Mutations in a minibinder against ribonuclease VapC

The target is ribonuclease VapC from Pseudomonadota: MSLFMLDTNMASYVIKGNPPEVRARLAALPMDNIVVSVVTQAELLYGLARKGHPAAFARLIREFLLRVQVLPWDSDTATAYGDLRATCAASGITLGALDMMIAAHALAAKATLVTHDKAFSLIPNDALAIEDWIEQRT

The starting minibinder is: MRSPKELFELVWADPKARELLEEKGITREMLEFIAEHGHHLKMLFDLLDIAVKSYEEGEGEPEDMVNSIESMVIYMASQNTPEGKEFRKLQ

Predicted starting complex, target first:
Amino acid sequence: MSLFMLDTNMASYVIKGNPPEVRARLAALPMDNIVVSVVTQAELLYGLARKGHPAAFARLIREFLLRVQVLPWDSDTATAYGDLRATCAASGITLGALDMMIAAHALAAKATLVTHDKAFSLIPNDALAIEDWIEQRT
Amino acid sequence: MRSPKELFELVWADPKARELLEEKGITREMLEFIAEHGHHLKMLFDLLDIAVKSYEEGEGEPEDMVNSIESMVIYMASQNTPEGKEFRKLQ
Repeated sequence: MSLFMLDTNMASYVIKGNPPEVRARLAALPMDNIVVSVVTQAELLYGLARKGHPAAFARLIREFLLRVQVLPWDSDTATAYGDLRATCAASGITLGALDMMIAAHALAAKATLVTHDKAFSLIPNDALAIEDWIEQRT
Repeated sequence: MRSPKELFELVWADPKARELLEEKGITREMLEFIAEHGHHLKMLFDLLDIAVKSYEEGEGEPEDMVNSIESMVIYMASQNTPEGKEFRKLQ
């Protein structure tokens, strides 16, 4: 079973339906294989609150979260995070704090991280598989 | 939930949405094909239903419905199945 963890921006693309190729790629996969970190859930809920809880956006977020698996950020993930952050610091790689948590979560879950942010590709960790669902040529 | 055919008819009836579909090369024939052969796209149809409902309530834009349909077109055209091959002939 191959798990695909969407980062926050990719999840937003699915939720908003733009660009449309992201939903098309999602549709090609079993829904049981689609995961997001609880950190992504938190960021989506922040985005909703920041906009004053518009009803249409709230409904889209709710329907999305009902269909994917939200993974808890647990102590195994914290171990992966400590190792990852230390490796990135030693290599001079800078990620936002929440992005680092999401990358560690993909590692701990043995999931492919789905992101359009090239910063994740700089992470010096052979175990982190990355895909980009937006007009990528491998 | 409204049926795939019912949803496409609602979107096509909207002049703004129809103009956007036509600009993207999306035809009524393509939609009829998806309604007939896209039964496994339940999630995409559920999301389209939400976009249509939001638009009907004045909280959405025609682009929301059109983007949802474009996702279905991209998916159908990408399939290595007899249905995908047949769909690409409509493009």

Every structure here, and every gain, loss or tie, is estimated by computation rather than measured.

Problem: What happens when the binder changes L to F at position 47, in helix 4?

Solution: Predicted affinity increases, making this design the running best. Leucine touches only target R23, whereas phenylalanine also reaches V14, L60 and F64. The larger ring probably fills a hydrophobic patch that leucine leaves uncovered.

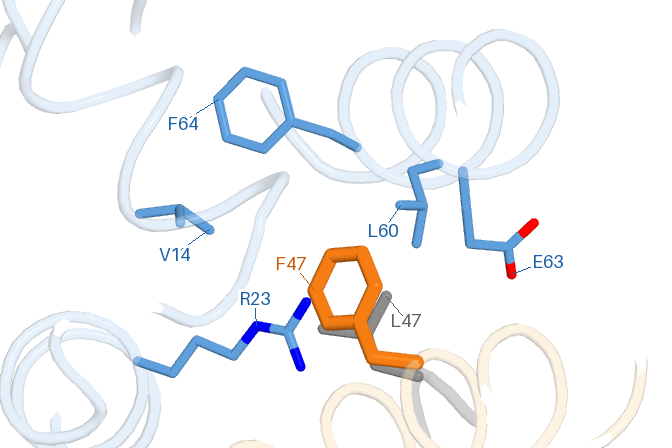
L to F at position 47, with the old side chain gray, the new one orange, and target V14, R23, L60, E63 and F64 blue. The close-ups each come from a single predicted structure, whose polar contacts are dashed; the text counts only contacts that most of the models share.

Problem: What about E to R at loop position 59 with Y to P at position 75, in helix 5?

Solution: The design ranks far worse. Binder E59 originally grazes the target, and Y75 covers target A24, A27 and A28. The mutant cannot be placed reliably. Proline may disrupt the helix, though the arginine could share the blame.

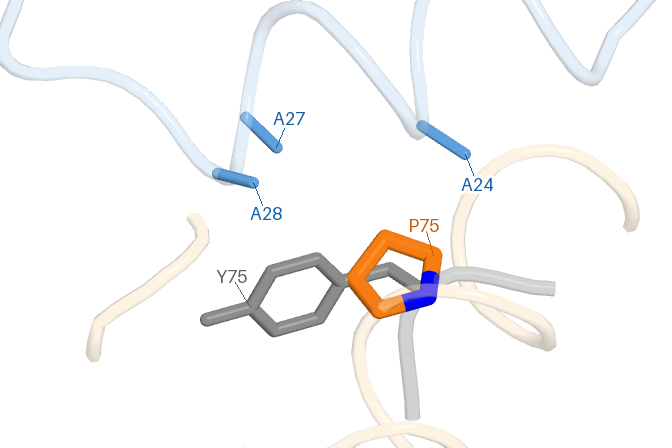
Y to P at position 75, overlaid on the earlier pose beside target A24, A27 and A28.

Problem: How does M to W at position 43, in helix 4, fare with Y to M at position 75?

Solution: The modelled interaction gets much weaker. Tryptophan keeps target L26 and R67 and adds A27, M31, F64 and V68, but binder M75 retains only target A28. Either mutation could be responsible; added contacts guarantee nothing.

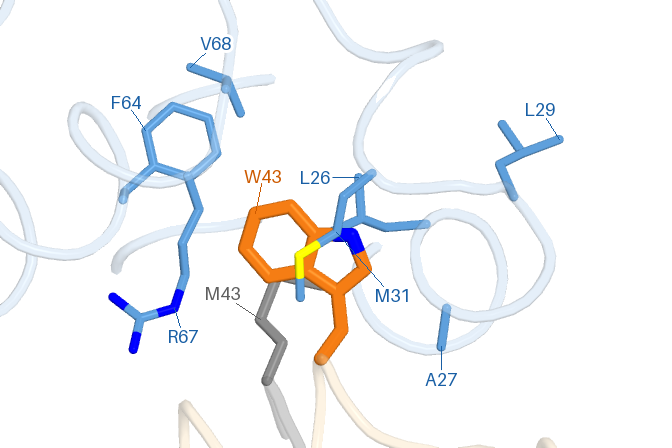
M to W at position 43, near target L26, M31, F64 and R67.

Problem: Within helix 4, what follows from L to W at position 44 and I to D at position 50?

Solution: Predicted affinity decreases sharply. Tryptophan keeps target R23 and A27, adding L26, M31 and a hydrogen bond to the R23 backbone. Aspartate keeps target L60 but loses R59 and E63. A charge against hydrophobic L60 may outweigh any benefit from tryptophan.

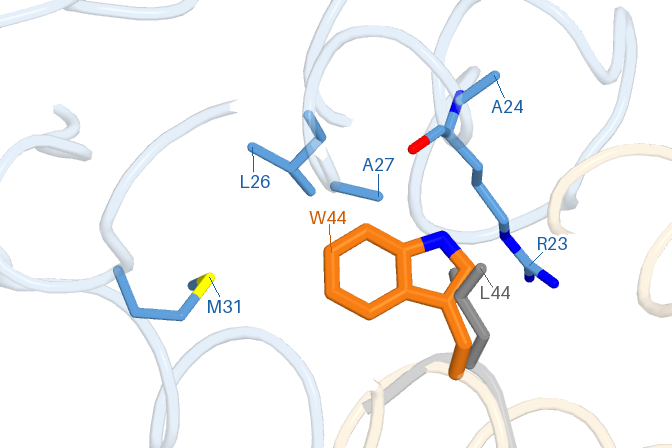
L to W at position 44, near target R23, L26, A27 and M31.

Problem: What does E to F at loop position 59 do?

Solution: It is expected to hurt. Phenylalanine rests against target A55, A56 and R59, which glutamate only brushes. Meanwhile binder F47 loses target L60, so the loop's gain may come at the hydrophobic patch's expense.

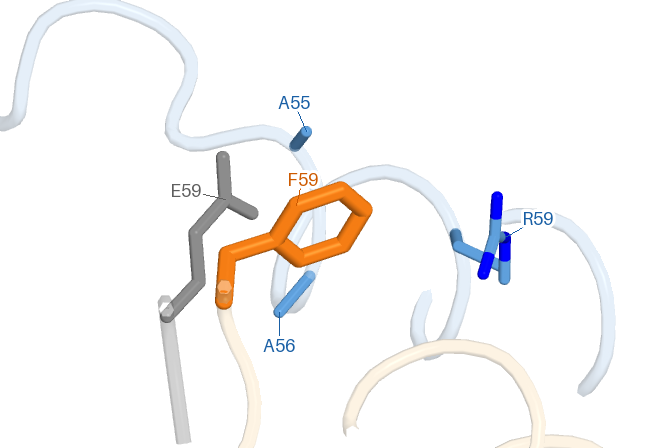
E to F at position 59, beside target A55, A56 and R59.

Problem: And L to R at position 44 with I to M at position 74, in helix 5?

Solution: The pair comes out far behind in the prediction. Beforehand, binder L44 meets target R23 and A27, while I74 meets target P20, E21 and A24. Afterwards, no dependable arrangement emerges. Repulsion between the new arginine and target R23 is one possible cause.

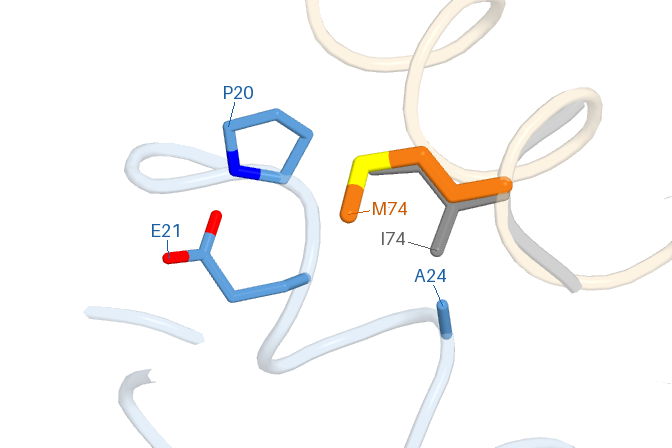
I to M at position 74, overlaid on the earlier pose beside target P20, E21 and A24.

Problem: How does Y to D at position 75 compare?

Solution: It ranks far worse. Aspartate keeps target A24 but loses A27 and A28. A short, charged side chain seems a poor cover for these alanine methyl groups.

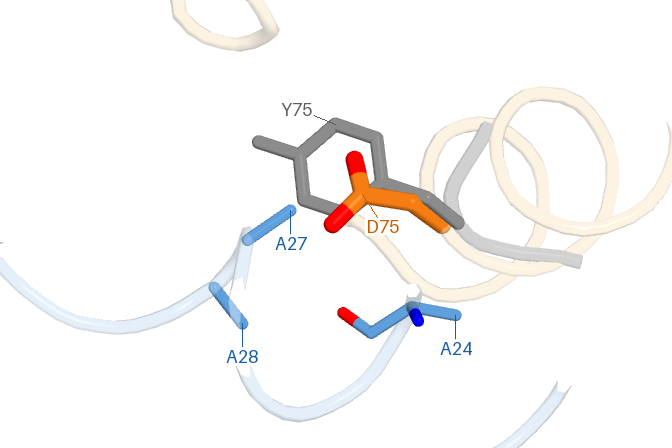
Y to D at position 75, facing target A24, A27 and A28.

Problem: What comes of E to A at position 57, in helix 4, plus E to A at position 59?

Solution: The modelled interaction becomes much weaker. Binder E57 loses its salt bridge to target R59, the faint contacts of binder E59 fade, and the pose shifts. Neither alanine engages the target consistently. The missing bridge is a plausible cause, though it is not tested alone.

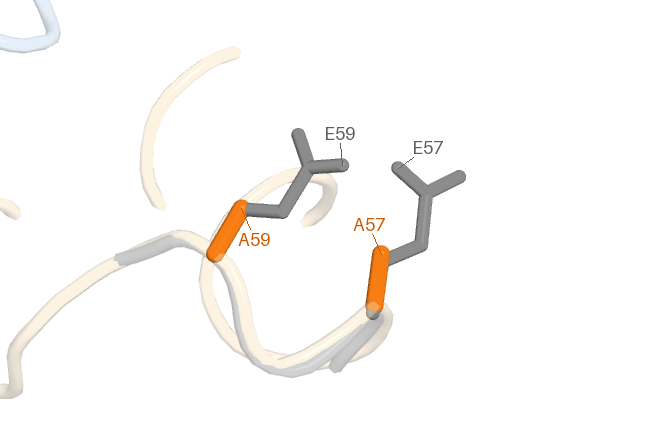
E to A at positions 57 and 59, with the old binder overlaid on the new pose.

Problem: Where does F to E at position 47 with Y to L at position 75 rank?

Solution: Far worse than the running best. The rings covering the target's V14, L60 and F64 patch and its alanine surface both go, and the binder's placement becomes uncertain. Burying glutamate is probably costly, but the mutations' effects cannot be separated.

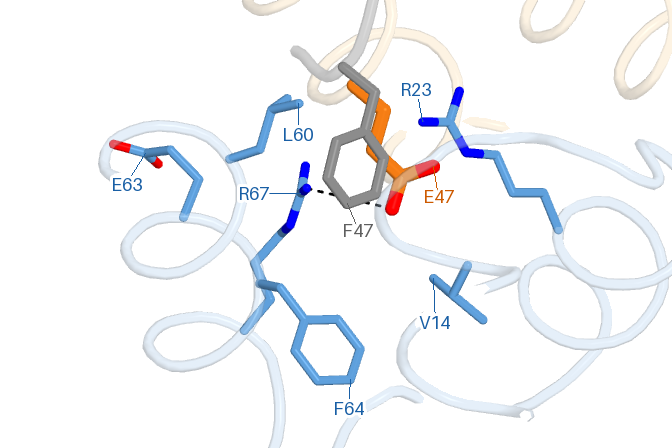
F to E at position 47, near target V14, R23, L60 and F64.

Problem: What about F to V at position 47 alone?

Solution: Predicted affinity decreases greatly. Valine touches target R23 but misses V14, L60 and F64. Hydrophobic character without sufficient reach appears inadequate here.

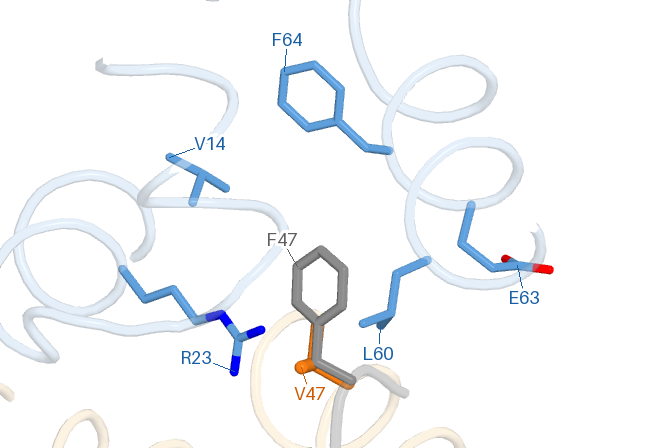
F to V at position 47, near target V14, R23, L60 and F64.

Problem: What is the effect of L to V at position 44?

Solution: The design comes out behind in the prediction. Leucine sits against target R23 and A27, whereas valine, one carbon shorter, merely skims them. Looser packing likely explains the loss.

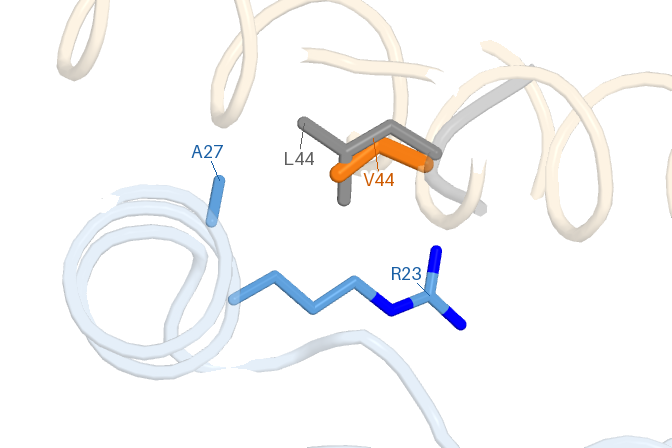
L to V at position 44, beside target R23 and A27.

Problem: How does Y to E at position 75 fare?

Solution: The modelled interaction gets weaker, although glutamate still touches target A24, A27 and A28. Its length may explain why it costs less than aspartate, while its charge probably suits this surface less than tyrosine's ring does.

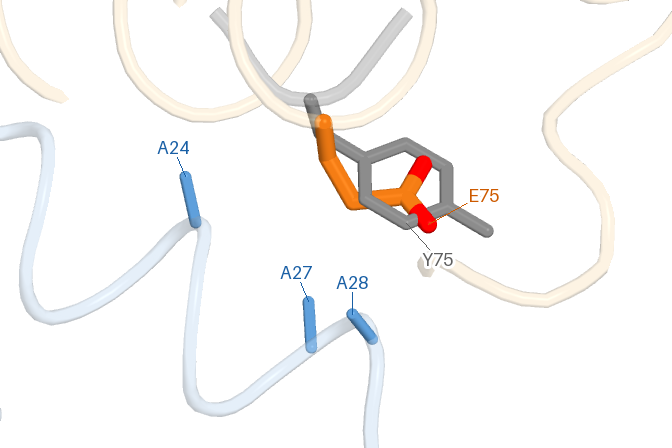
Y to E at position 75, facing target A24, A27 and A28.

Problem: What follows from S to N at position 54, in helix 4?

Solution: The design ranks better and becomes the running best, retaining F47. Serine hardly reaches target A56 and R59. Asparagine lies against A56 and hydrogen bonds to its backbone and to R59, so the longer amide seems to span the gap. Binder F47 also gains contact with target E63.

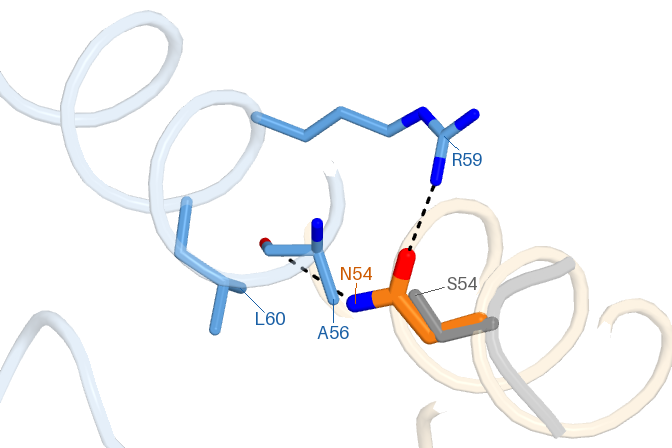
S to N at position 54, beside target A56, R59 and L60.

Problem: What does F to I at position 47 do?

Solution: It is expected to hurt badly. Isoleucine keeps only target R23, and binder N54 loses its hydrogen bond to the target A56 backbone. Like valine, this branched side chain apparently cannot match the ring's reach.

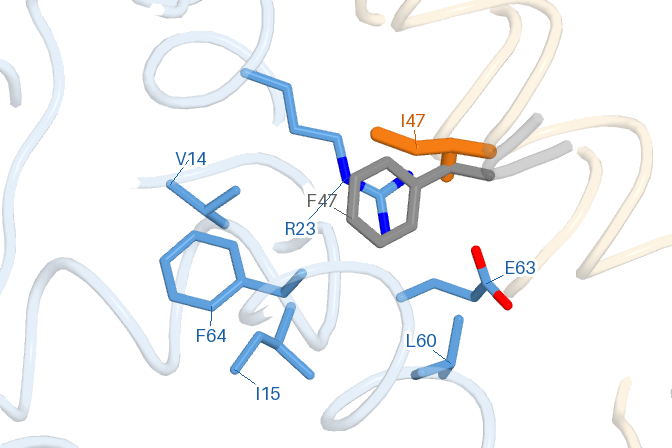
F to I at position 47, near target V14, R23, L60 and F64.

Problem: And F to M at position 47 with I to L at position 50?

Solution: Predicted affinity decreases. Leucine preserves isoleucine's contacts with target R59, L60 and E63, but methionine keeps only R23, and binder N54 again loses its bond to the target backbone. This suggests the missing ring matters, without clearing leucine.

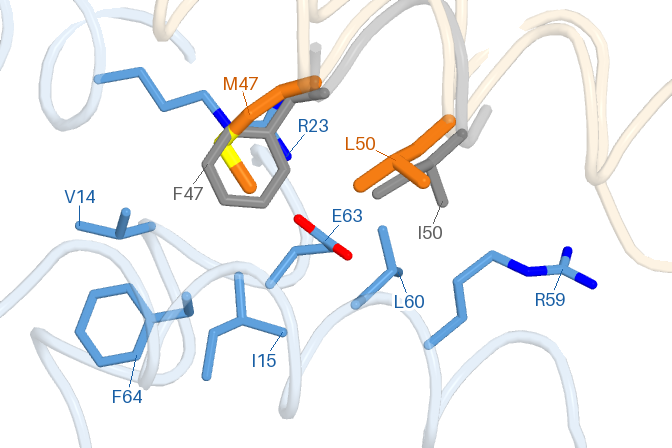
F to M at position 47 and I to L at position 50, near target R23, R59, L60 and E63.

Problem: How does E to L at position 70, in helix 5, compare?

Solution: Predicted affinity is essentially unchanged, and the running best stays. Both side chains touch target P20, a contact that seems indifferent to this loss of charge.

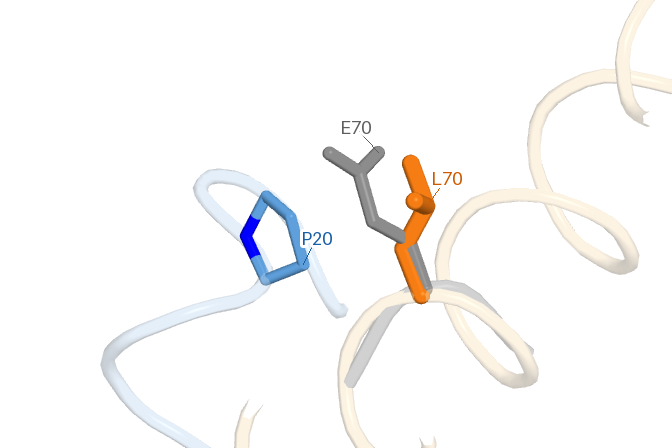
E to L at position 70, beside target P20.

Problem: Within helix 4, what comes of D to A at position 46 and A to E at position 51?

Solution: The modelled interaction gets stronger, and both mutations join the running best. Position 46 gives up a salt bridge to target R67 but now touches E63 without a repelling charge. Position 51, previously unengaged, forms a salt bridge with target R23. Better charge matching is a likely reason, though neither mutation can claim sole credit.

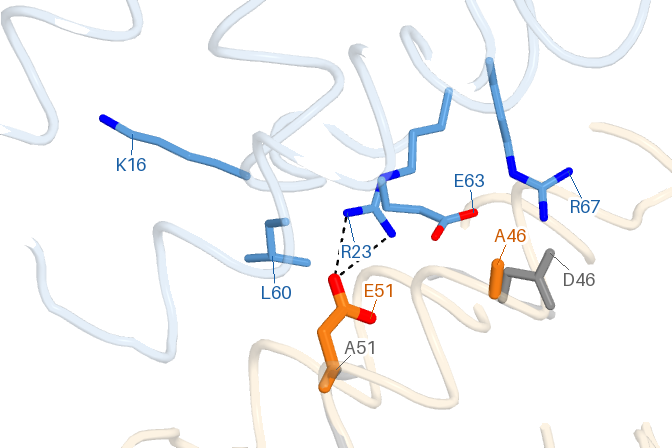
D to A at position 46 and A to E at position 51, near target R23, E63 and R67.

Problem: What happens with I to Y at position 50 and Q to W at loop position 79?

Solution: The design ranks far worse. Tyrosine keeps target R59 and E63 but loses L60, while tryptophan fails to hold glutamine's glancing contact with target A28. Tyrosine may fit poorly in isoleucine's space, though tryptophan could contribute.

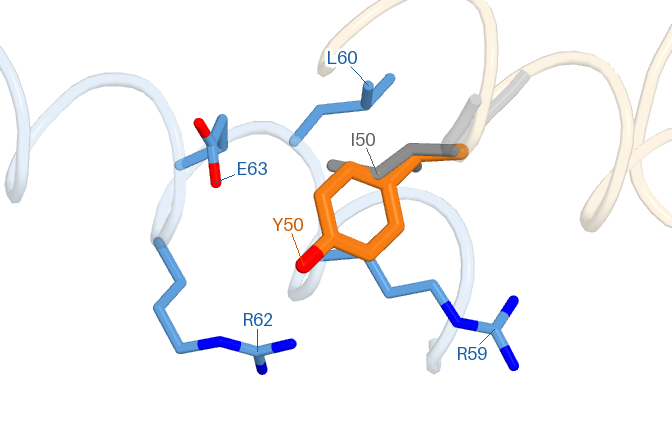
I to Y at position 50, beside target R59, L60, R62 and E63.

The best design overall combines D to A at position 46, L to F at position 47, A to E at position 51 and S to N at position 54. It ranks far better than the start, with a confidently predicted interface: MRSPKELFELVWADPKARELLEEKGITREMLEFIAEHGHHLKMLFAFLDIEVKNYEEGEGEPEDMVNSIESMVIYMASQNTPEGKEFRKLQ

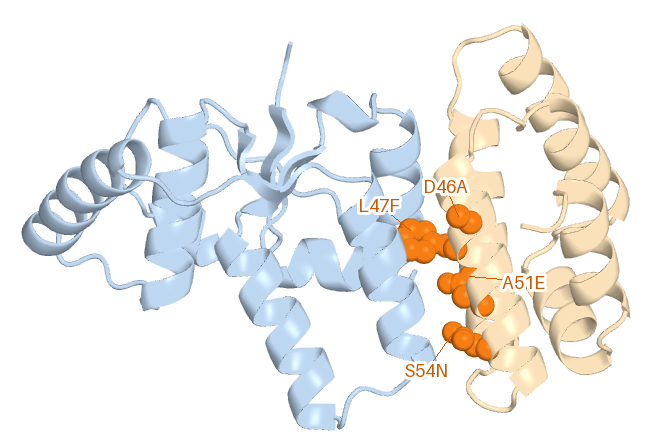
The final complex, with the target pale blue, the binder pale orange and the mutated side chains as orange spheres.

So what does this target want? The predictions favor nonpolar packing from binder helices 4 and 5. Aromatic F47 reaches the target's V14, L60 and F64, flanked by aliphatic L44 against target A27 and I50 against target L60. Binder I74 and the ring of Y75 cover the target helix from P20 to A28.

Around this core, they favor polar partners for the target's arginines: binder E51 for R23, tested only alongside a neutral alanine at position 46, and binder N54 and E57 for R59. Binder position 70 tolerates glutamate or leucine. The predictions argue against replacing the ring at 47 with aliphatic side chains, shortening 44, placing acids at 75, or adding bulk simply to gain contacts.